# Designing a minibinder against an M48 family peptidase

An arginine in a loop marks one end of this site on an M48 family peptidase from Chloroflexota, beside an exposed β-strand and a helix. The starting design was a 63-residue minibinder. All structures were computed, and changes in binding were inferred from those models rather than measured.

Target sequence: MNVTIKRQNRKSLAMRVTPAGDIVVMIPNWLKPTHPQVKKFIQDGLIKLAPYIPAETRTPLHSAASIRSLVKKWADKIGVTPARIQFRAMTRKWGSCSNKGNITLNTALYYLPLHLVEYVVVHELVHMLIFDHSPAFWAKVREYIPDYAERIQELNRQRC

Starting binder: QSPEEDDEFVAELAAAKSDAEADAIARKRGPRNRAIYFKKSDGTRYALTQDLKTGDPILQRLQ

The predicted pose of the binder on its target:
């Protein structure tokens, strides 16, 4: 997957996904490609456009090892100890937690921004304390991820 | 789409007050066109649309 920035006689910022899975970013002539505004737009846009980029053209952002480290970090903060951590391709789920504390994470997480991976990890770890999605569950998630509602909205626009 | 057409489209989308209004604006450009409107917590607004000729997904920043 290639990202190309094109300066054009325009007022607005836009980006498109080509059939080959490349990203073309179009910005005004008066705006530098290195401007923070452009960097933010690209970061936001790659999240939104990820479902339209063929998986075989994407570079993973994370490894299993790095996500295992992230799970251990958050588990320590939350005060839980997962029995097992495994990675599987999953349909319609980003992760799951068994009643024995076995955590399964979707391999699709390798391609998500860190803050979305963190939310999924914390969500599954909190299930070791609270099984259902009660108000108590969400209060616990909020304790560690105060902006979890925004992350859920971003995550729902992704596909597994 | 030309840069000028994009600018006009963005202006119309930025003025939309609902997802339904944004989708109606996109549909004026073609019967299969859609707009998915969304807003970040920092106030930044986007529309996900498509190129009329190619169908390529296009993300537009509205403000």
């Amino acid at each position: 997957m290639n990202v190309t920035i094109k300066r054009q006689n325009r007022k607005s910022l836009a980006m498109r996904v080509t059939p080959a899975g490349d990203i073309v970013v179009m910005i005004p002539n008066w705006l530098k490609p290195t401007h923070p505004q452009v960097k933010k737009f690209i970061q936001d846009g790659l999240i939104k456009l990820a479902p339209y980029i063929p998986a075989e053209t994407r570079t993973p952002l994370h490894s299993a090892a790095s996500i295992r480290s992230l799970v251990k970090k958050w588990a320590d903060k939350i005060g839980v100890t997962p029995a097992r951590i495994q990675f599987r391709a999953m349909t319609r789920k980003w992760g799951s937690c068994s009643n024995k504390g076995n955590i399964t994470l979707n391999t699709a997480l390798y391609y998500l921004p860190l803050h979305l991976v963190e939310y999924v990890v914390v969500h599954e770890l909190v299930h070791m304390l609270i099984f259902d999605h009660s108000p108590a569950f969400w209060a616990k998630v909020r304790e560690y991820i105060p902006d979890y509602a925004e992350r859920i909205q971003e995550l729902n626009r992704q596909r597994c | 789409q030309s840069p000028e057409e994009d600018d006009e489209f963005v202006a119309e989308l930025a003025a939309a007050k609902s997802d339904a209004e944004a989708d109606a604006i996109a549909r004026k450009r073609g019967p299969r066109n859609r707009a998915i409107y969304f807003k970040k917590s920092d106030g930044t607004r986007y529309a996900l649309t498509q190129d009329l000729k190619t169908g390529d997904p296009i993300l537009q920043r509205l403000q």

The binder's first helix met target loop residues R10 to S12. Its third strand paired with the target backbone at L13, M15 and V17, and its sheet lay against the target helix spanning K40 to Y52. Each variant was compared with the template, the best design so far.

## The loop and the paired strands

With D7E, predicted binding deteriorated. Binder D7 had rested against target R10 and K11, hydrogen bonding to the K11 and S12 backbone and to the S12 side chain. In a shifted pose, the longer glutamate instead formed a salt bridge with target K6, hydrogen bonded to Q8 and touched M26. Charge was preserved, so aspartate's short reach probably mattered.

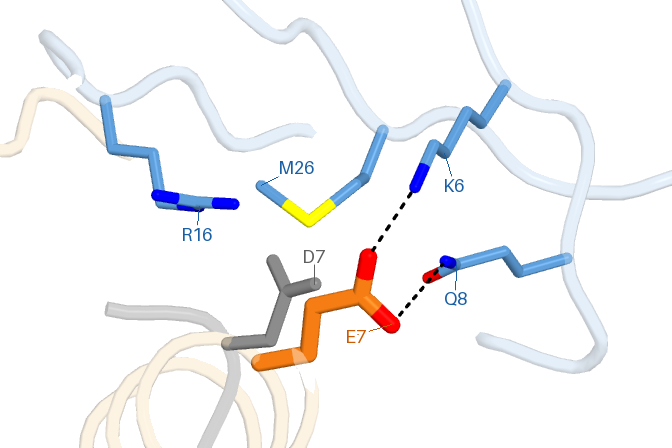
D7E near target K6, Q8, R16 and M26, with the old side chain in gray, the new in orange and target residues in blue. The close-ups each come from a single predicted structure, whose polar contacts are dashed; the discussion ignores those that don't recur across predictions.

S41A+P57I made predicted binding no different. Binder loop residue S41 had only grazed target E150, and alanine found no lasting partner. On the third strand, isoleucine kept proline's backbone hydrogen bond to target V17 and its contact with Y52, while trading packing against V17 for L49. The pose shifted, and the template was retained.

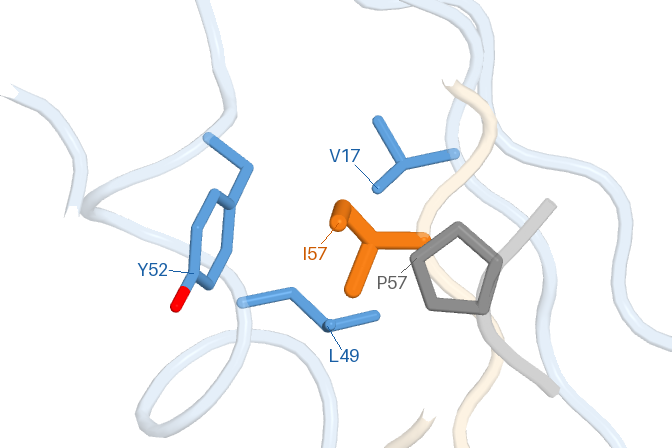
P57I beside target V17, L49 and Y52.

Swapped into the template, P3L+D56S did not appreciably alter modelled binding. The pose moved, with binder position 3 touching target N9 instead of R10. Serine at 56 gave up a salt bridge to target R16 but hydrogen bonded to the V17 backbone, perhaps in compensation. Neither replacement was kept.

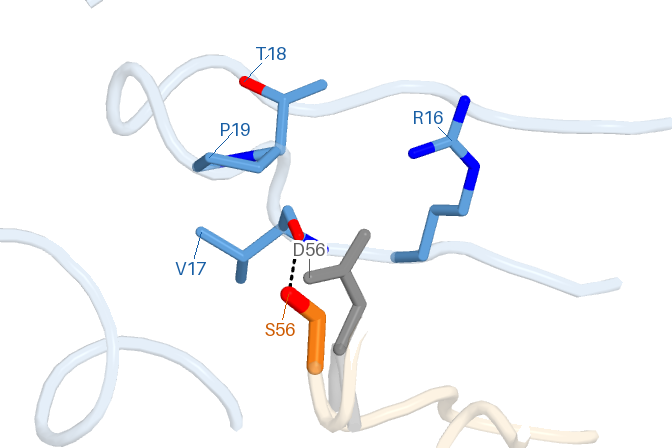
D56S with target R16, V17, T18 and P19.

After Q60W+R61K, the binder was predicted to hold the target more tightly, and this became the template. Binder Q60 had scarcely reached target L13 and A14, whereas tryptophan lay against A14 in a shifted pose. Lysine kept arginine's backbone bond to target L13 and contact with F41, and added packing against L13. Better coverage of nonpolar surface may explain the gain, though neither replacement was tested alone.

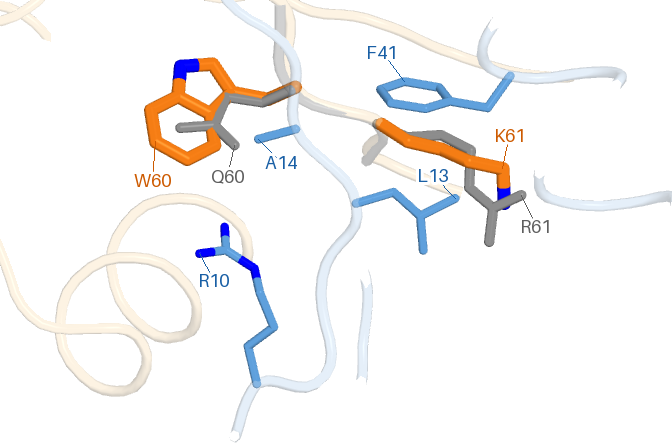
Q60W+R61K near target R10, L13, A14 and F41.

## The first helix and the sheet face

For V10L+N33E, the predicted advantage lay heavily with the template. Leucine in the binder's first helix touched target S12, as valine had. Position 33, in the first strand, went from no stable contact to brushing target T91. These small differences did not explain the loss.

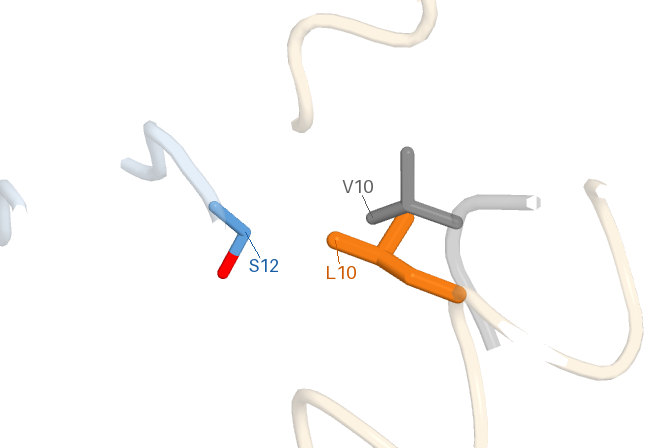
V10L beside target S12.

With D7H, computed binding deteriorated sharply. Histidine only skimmed target K11 and made none of aspartate's hydrogen bonds. The pose shifted, and binder V10 left target S12. A bulky, mostly neutral ring seemed a poor substitute for a compact carboxylate that could accept hydrogen bonds from the loop.

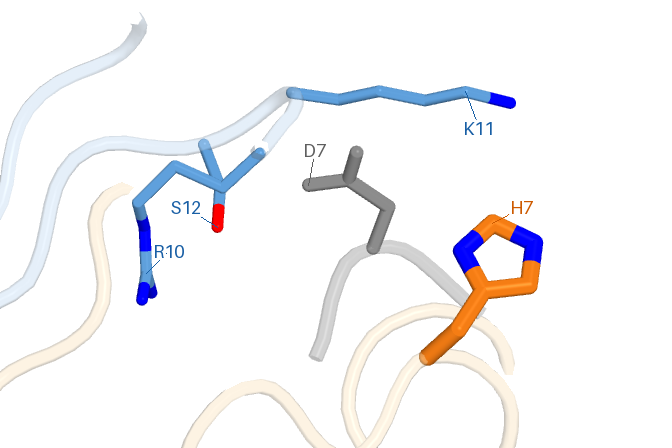
D7H with target R10, K11 and S12.

Y46W+L59Y made predicted binding much weaker. On the binder's second strand, tryptophan still touched target F41 but lost tyrosine's packing and hydrogen bond with D44. Tyrosine at 59 kept the backbone bond to target M15 and extended leucine's contacts with K48 and L49 to F41, D44 and G45. Binder K40 also left target D44. The lost hydrogen bond or crowding against the helix could have been responsible.

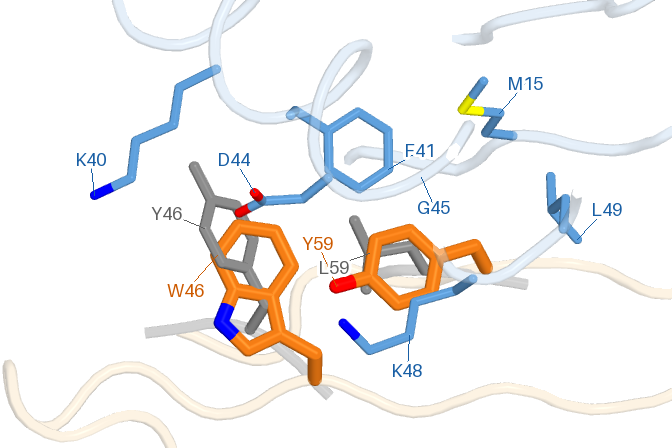
Y46W+L59Y among target M15, K40, F41, D44, G45, K48 and L49.

Swapped into the template, D6G impaired modelled binding. Binder D6 had packed against target R10 and formed a salt bridge with it, while glycine merely grazed S12. A new hydrogen bond from binder T44 to target K40 apparently did not compensate. Glycine may also have loosened the helix.

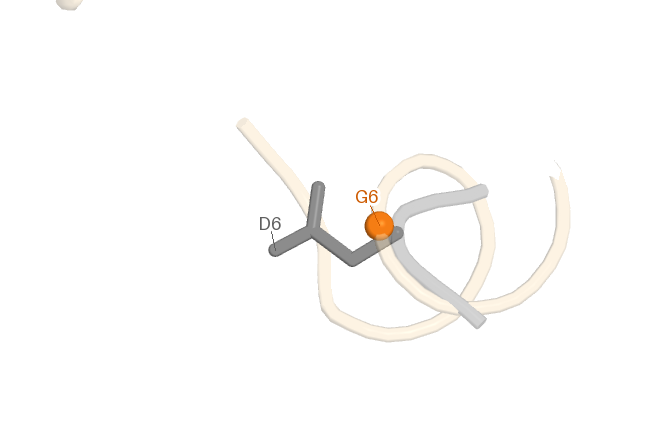
The D6G replacement in the binder.

After D6N+T44V, the binder was expected to hold on more loosely than the template. Asparagine, similar in size to aspartate but neutral, hardly touched target R10. Binder P3 also lost R10, and D7 lost its hydrogen bonds to target S12. Second-strand position 44 only brushed target K40 as either threonine or valine, making the missing charge the likelier cause.

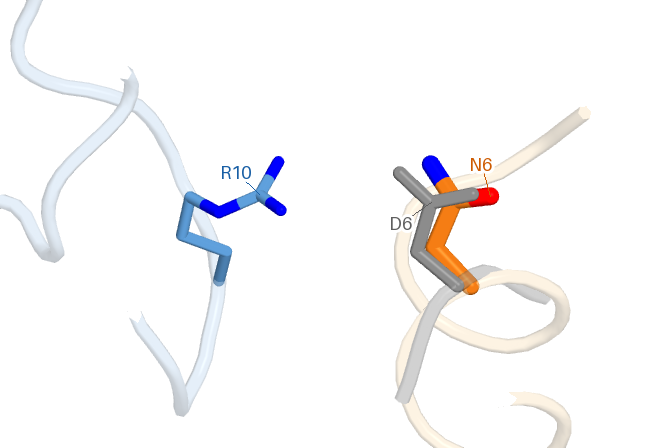
D6N beside target R10.

## A binder loop and the target helix

P31E against the template was a predicted tie. Neither residue in this binder loop made steady contact with the target. Binder D56 gained packing against target R16, but the replacement was not carried forward.

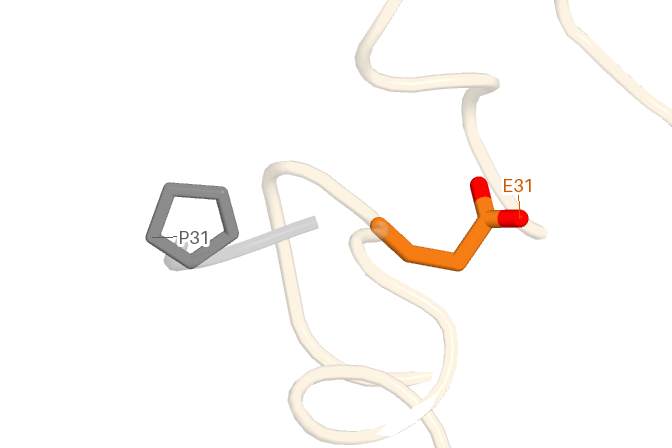
The P31E replacement in the binder.

With P57M, predicted binding improved, and the variant became the template. Methionine kept the backbone bond to target V17 and packing against Y52, but lost proline's packing with V17 and L49. Binder D56 gained contact with target R16. The contacts offered no clear explanation. Methionine's flexibility may have suited this spot, since removing proline had brought no gain in the variant containing β-branched isoleucine.

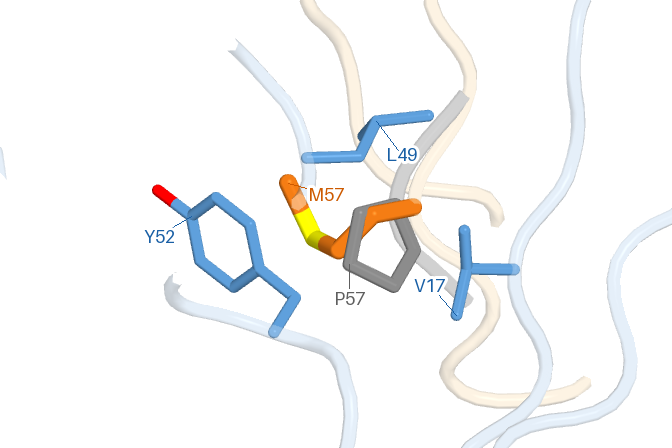
P57M with target V17, L49 and Y52.

Y46H made modelled binding weaker. Histidine still lay against target F41 and D44 but lacked tyrosine's hydrogen bond to D44, and binder K40 came close to the like-charged target K40. Tryptophan had lost the same bond, suggesting that tyrosine's hydroxyl mattered as well as its ring.

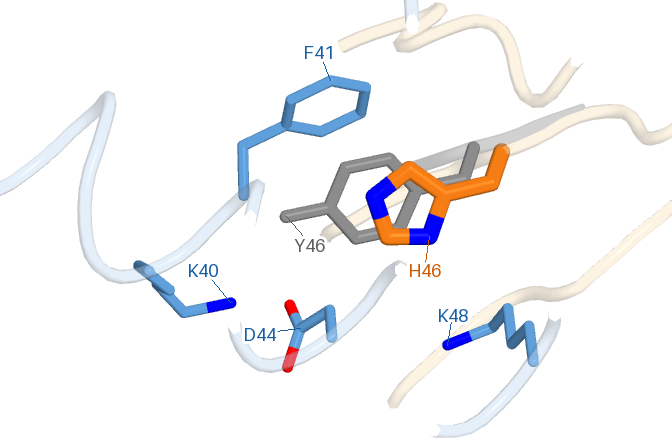
Y46H near target K40, F41, D44 and K48.

## The charged patches and the third strand

Swapped into the template, D6Q impaired predicted binding. Glutamine hydrogen bonded to target R10 in place of aspartate's salt bridge and packing, and binder L59 lost contact with target L49. A neutral hydrogen bond appeared insufficient to replace the charge pair.

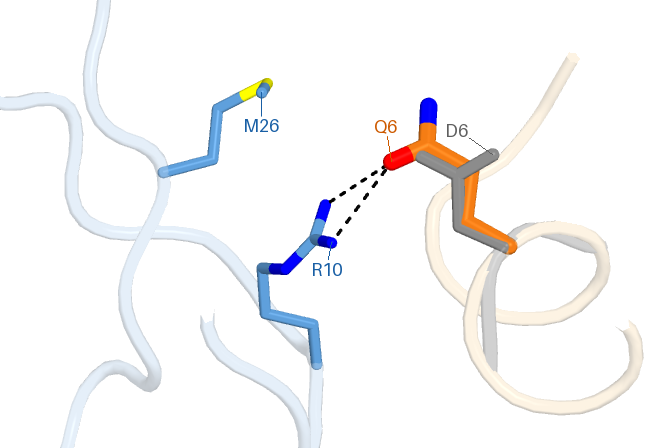
D6Q with target R10 and M26.

After D6V+L59Y, the binder was predicted to hold on far more loosely. Valine barely reached target R10 and S12, binder P3 lost R10, and D7 lost its bonds to target S12. Tyrosine again spread along the target helix from F41 to L49, while the two K40 residues drew close. Both regions changed, so the cost could not be divided between the replacements.

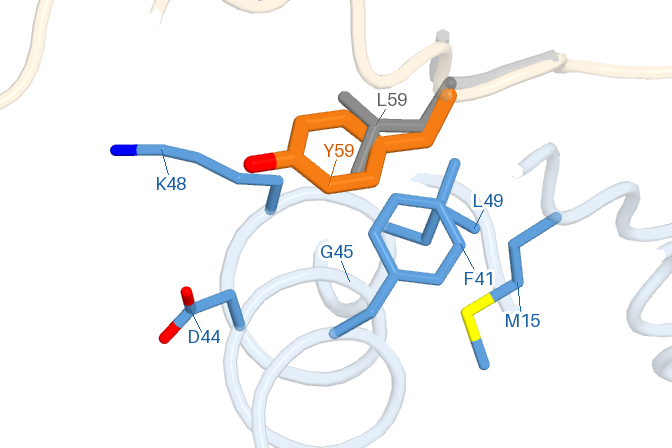
L59Y against target M15, F41, D44, G45, K48 and L49.

For N33L+K39R, the predicted advantage went to the variant, which became the template. Binder position 33 made no steady contact before or after. Nearby on the first strand, K39 had also lacked a partner, but arginine formed a salt bridge with target D44, despite approaching the positive target K40. Binder Y37 took over contact with target K48 from F38, while binder D51 lost a salt bridge to target R16 and D56 left target V17. The new charge pair plausibly helped, although leucine could have acted through the binder's fold.

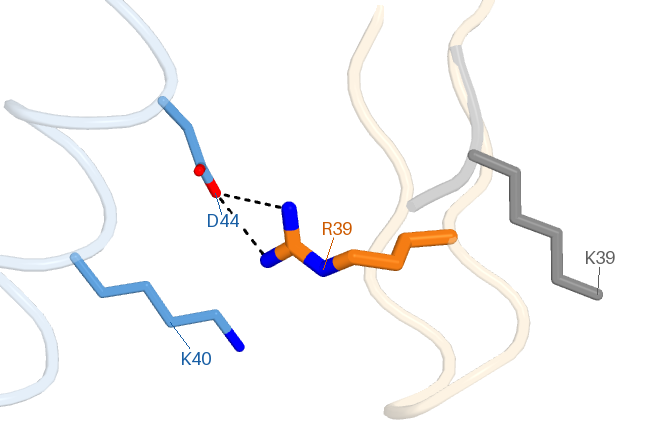
K39R near target K40 and D44.

With D6K, computed binding deteriorated greatly. Lysine put a positive charge beside target R10, turning attraction into likely repulsion. Binder P3 and D7 both lost their packing against R10, and P3 moved from target Q8 to N9. This loss exceeded those with glycine or glutamine, as expected for a charge reversal.

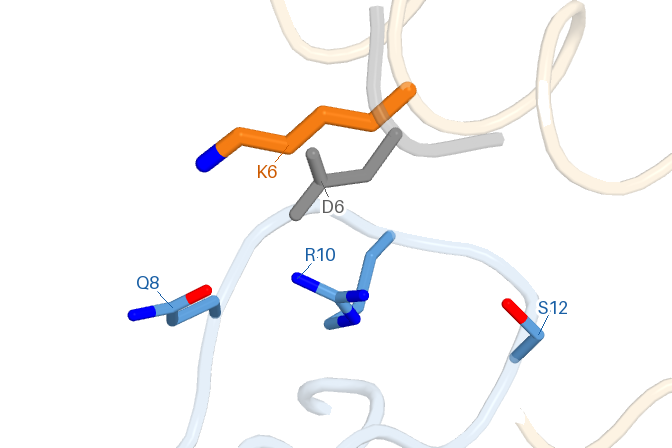
D6K with target Q8, R10 and S12.

D7L+L59Y made predicted binding much weaker. Leucine at 7 could not reproduce aspartate's hydrogen bonds and found no stable contact. The pose shifted, and binder P3, D6 and V10 lost packing against target Q8, R10 and S12, respectively. Tyrosine at 59 again touched more of the target helix than leucine had, which evidently could not rescue the variant.

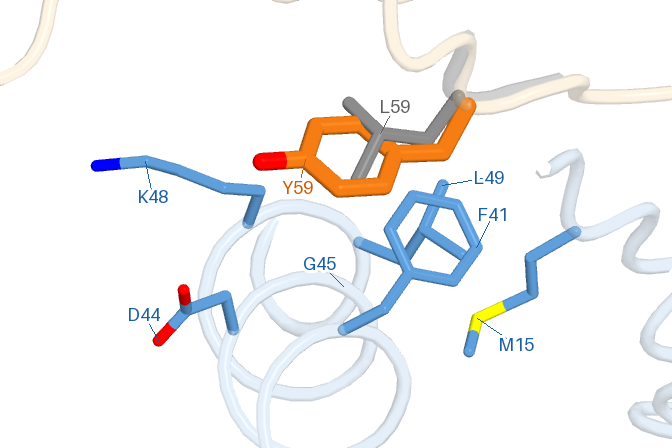
L59Y beside target M15, F41, D44, G45, K48 and L49.

## What the site asked of a binder

The best design carried N33L+K39R+P57M+Q60W+R61K. It was predicted to bind far better than the starting design, with a confidently modelled interface.

Final binder: QSPEEDDEFVAELAAAKSDAEADAIARKRGPRLRAIYFRKSDGTRYALTQDLKTGDMILWKLQ

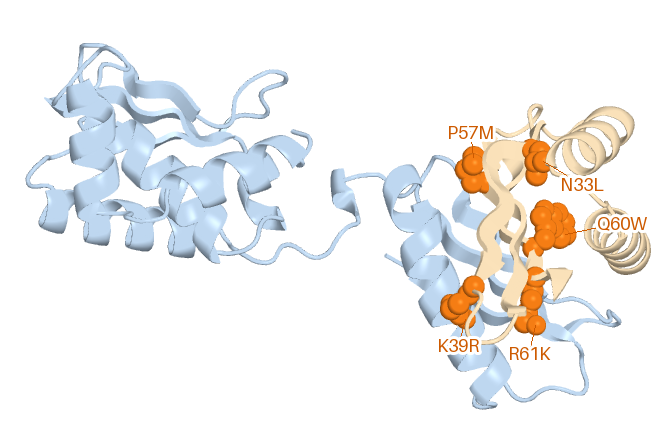
The final complex, with the target in pale blue, the binder in pale orange and side chains differing from the start as orange spheres.

At the target loop, the predictions favored two binder aspartates: D6 to pair with target R10, and D7 to hydrogen bond with K11 and S12. Along the target strand, they favored backbone pairing from binder positions 57, 59 and 61, with methionine at 57 against target Y52 and the W60 and K61 combination covering target A14, L13 and F41. At the target helix, they favored binder Y46 for its ring against F41 and hydroxyl toward D44. Binder R39, introduced together with L33, gave target D44 a positive partner.

The models argued against neutral or positive residues at binder position 6, longer or nonpolar ones at 7, histidine at 46, and the V10L+N33E pair. They also favored keeping leucine at 59: every variant with tyrosine there fared far worse despite its broader contact, although each carried a second replacement that could have contributed.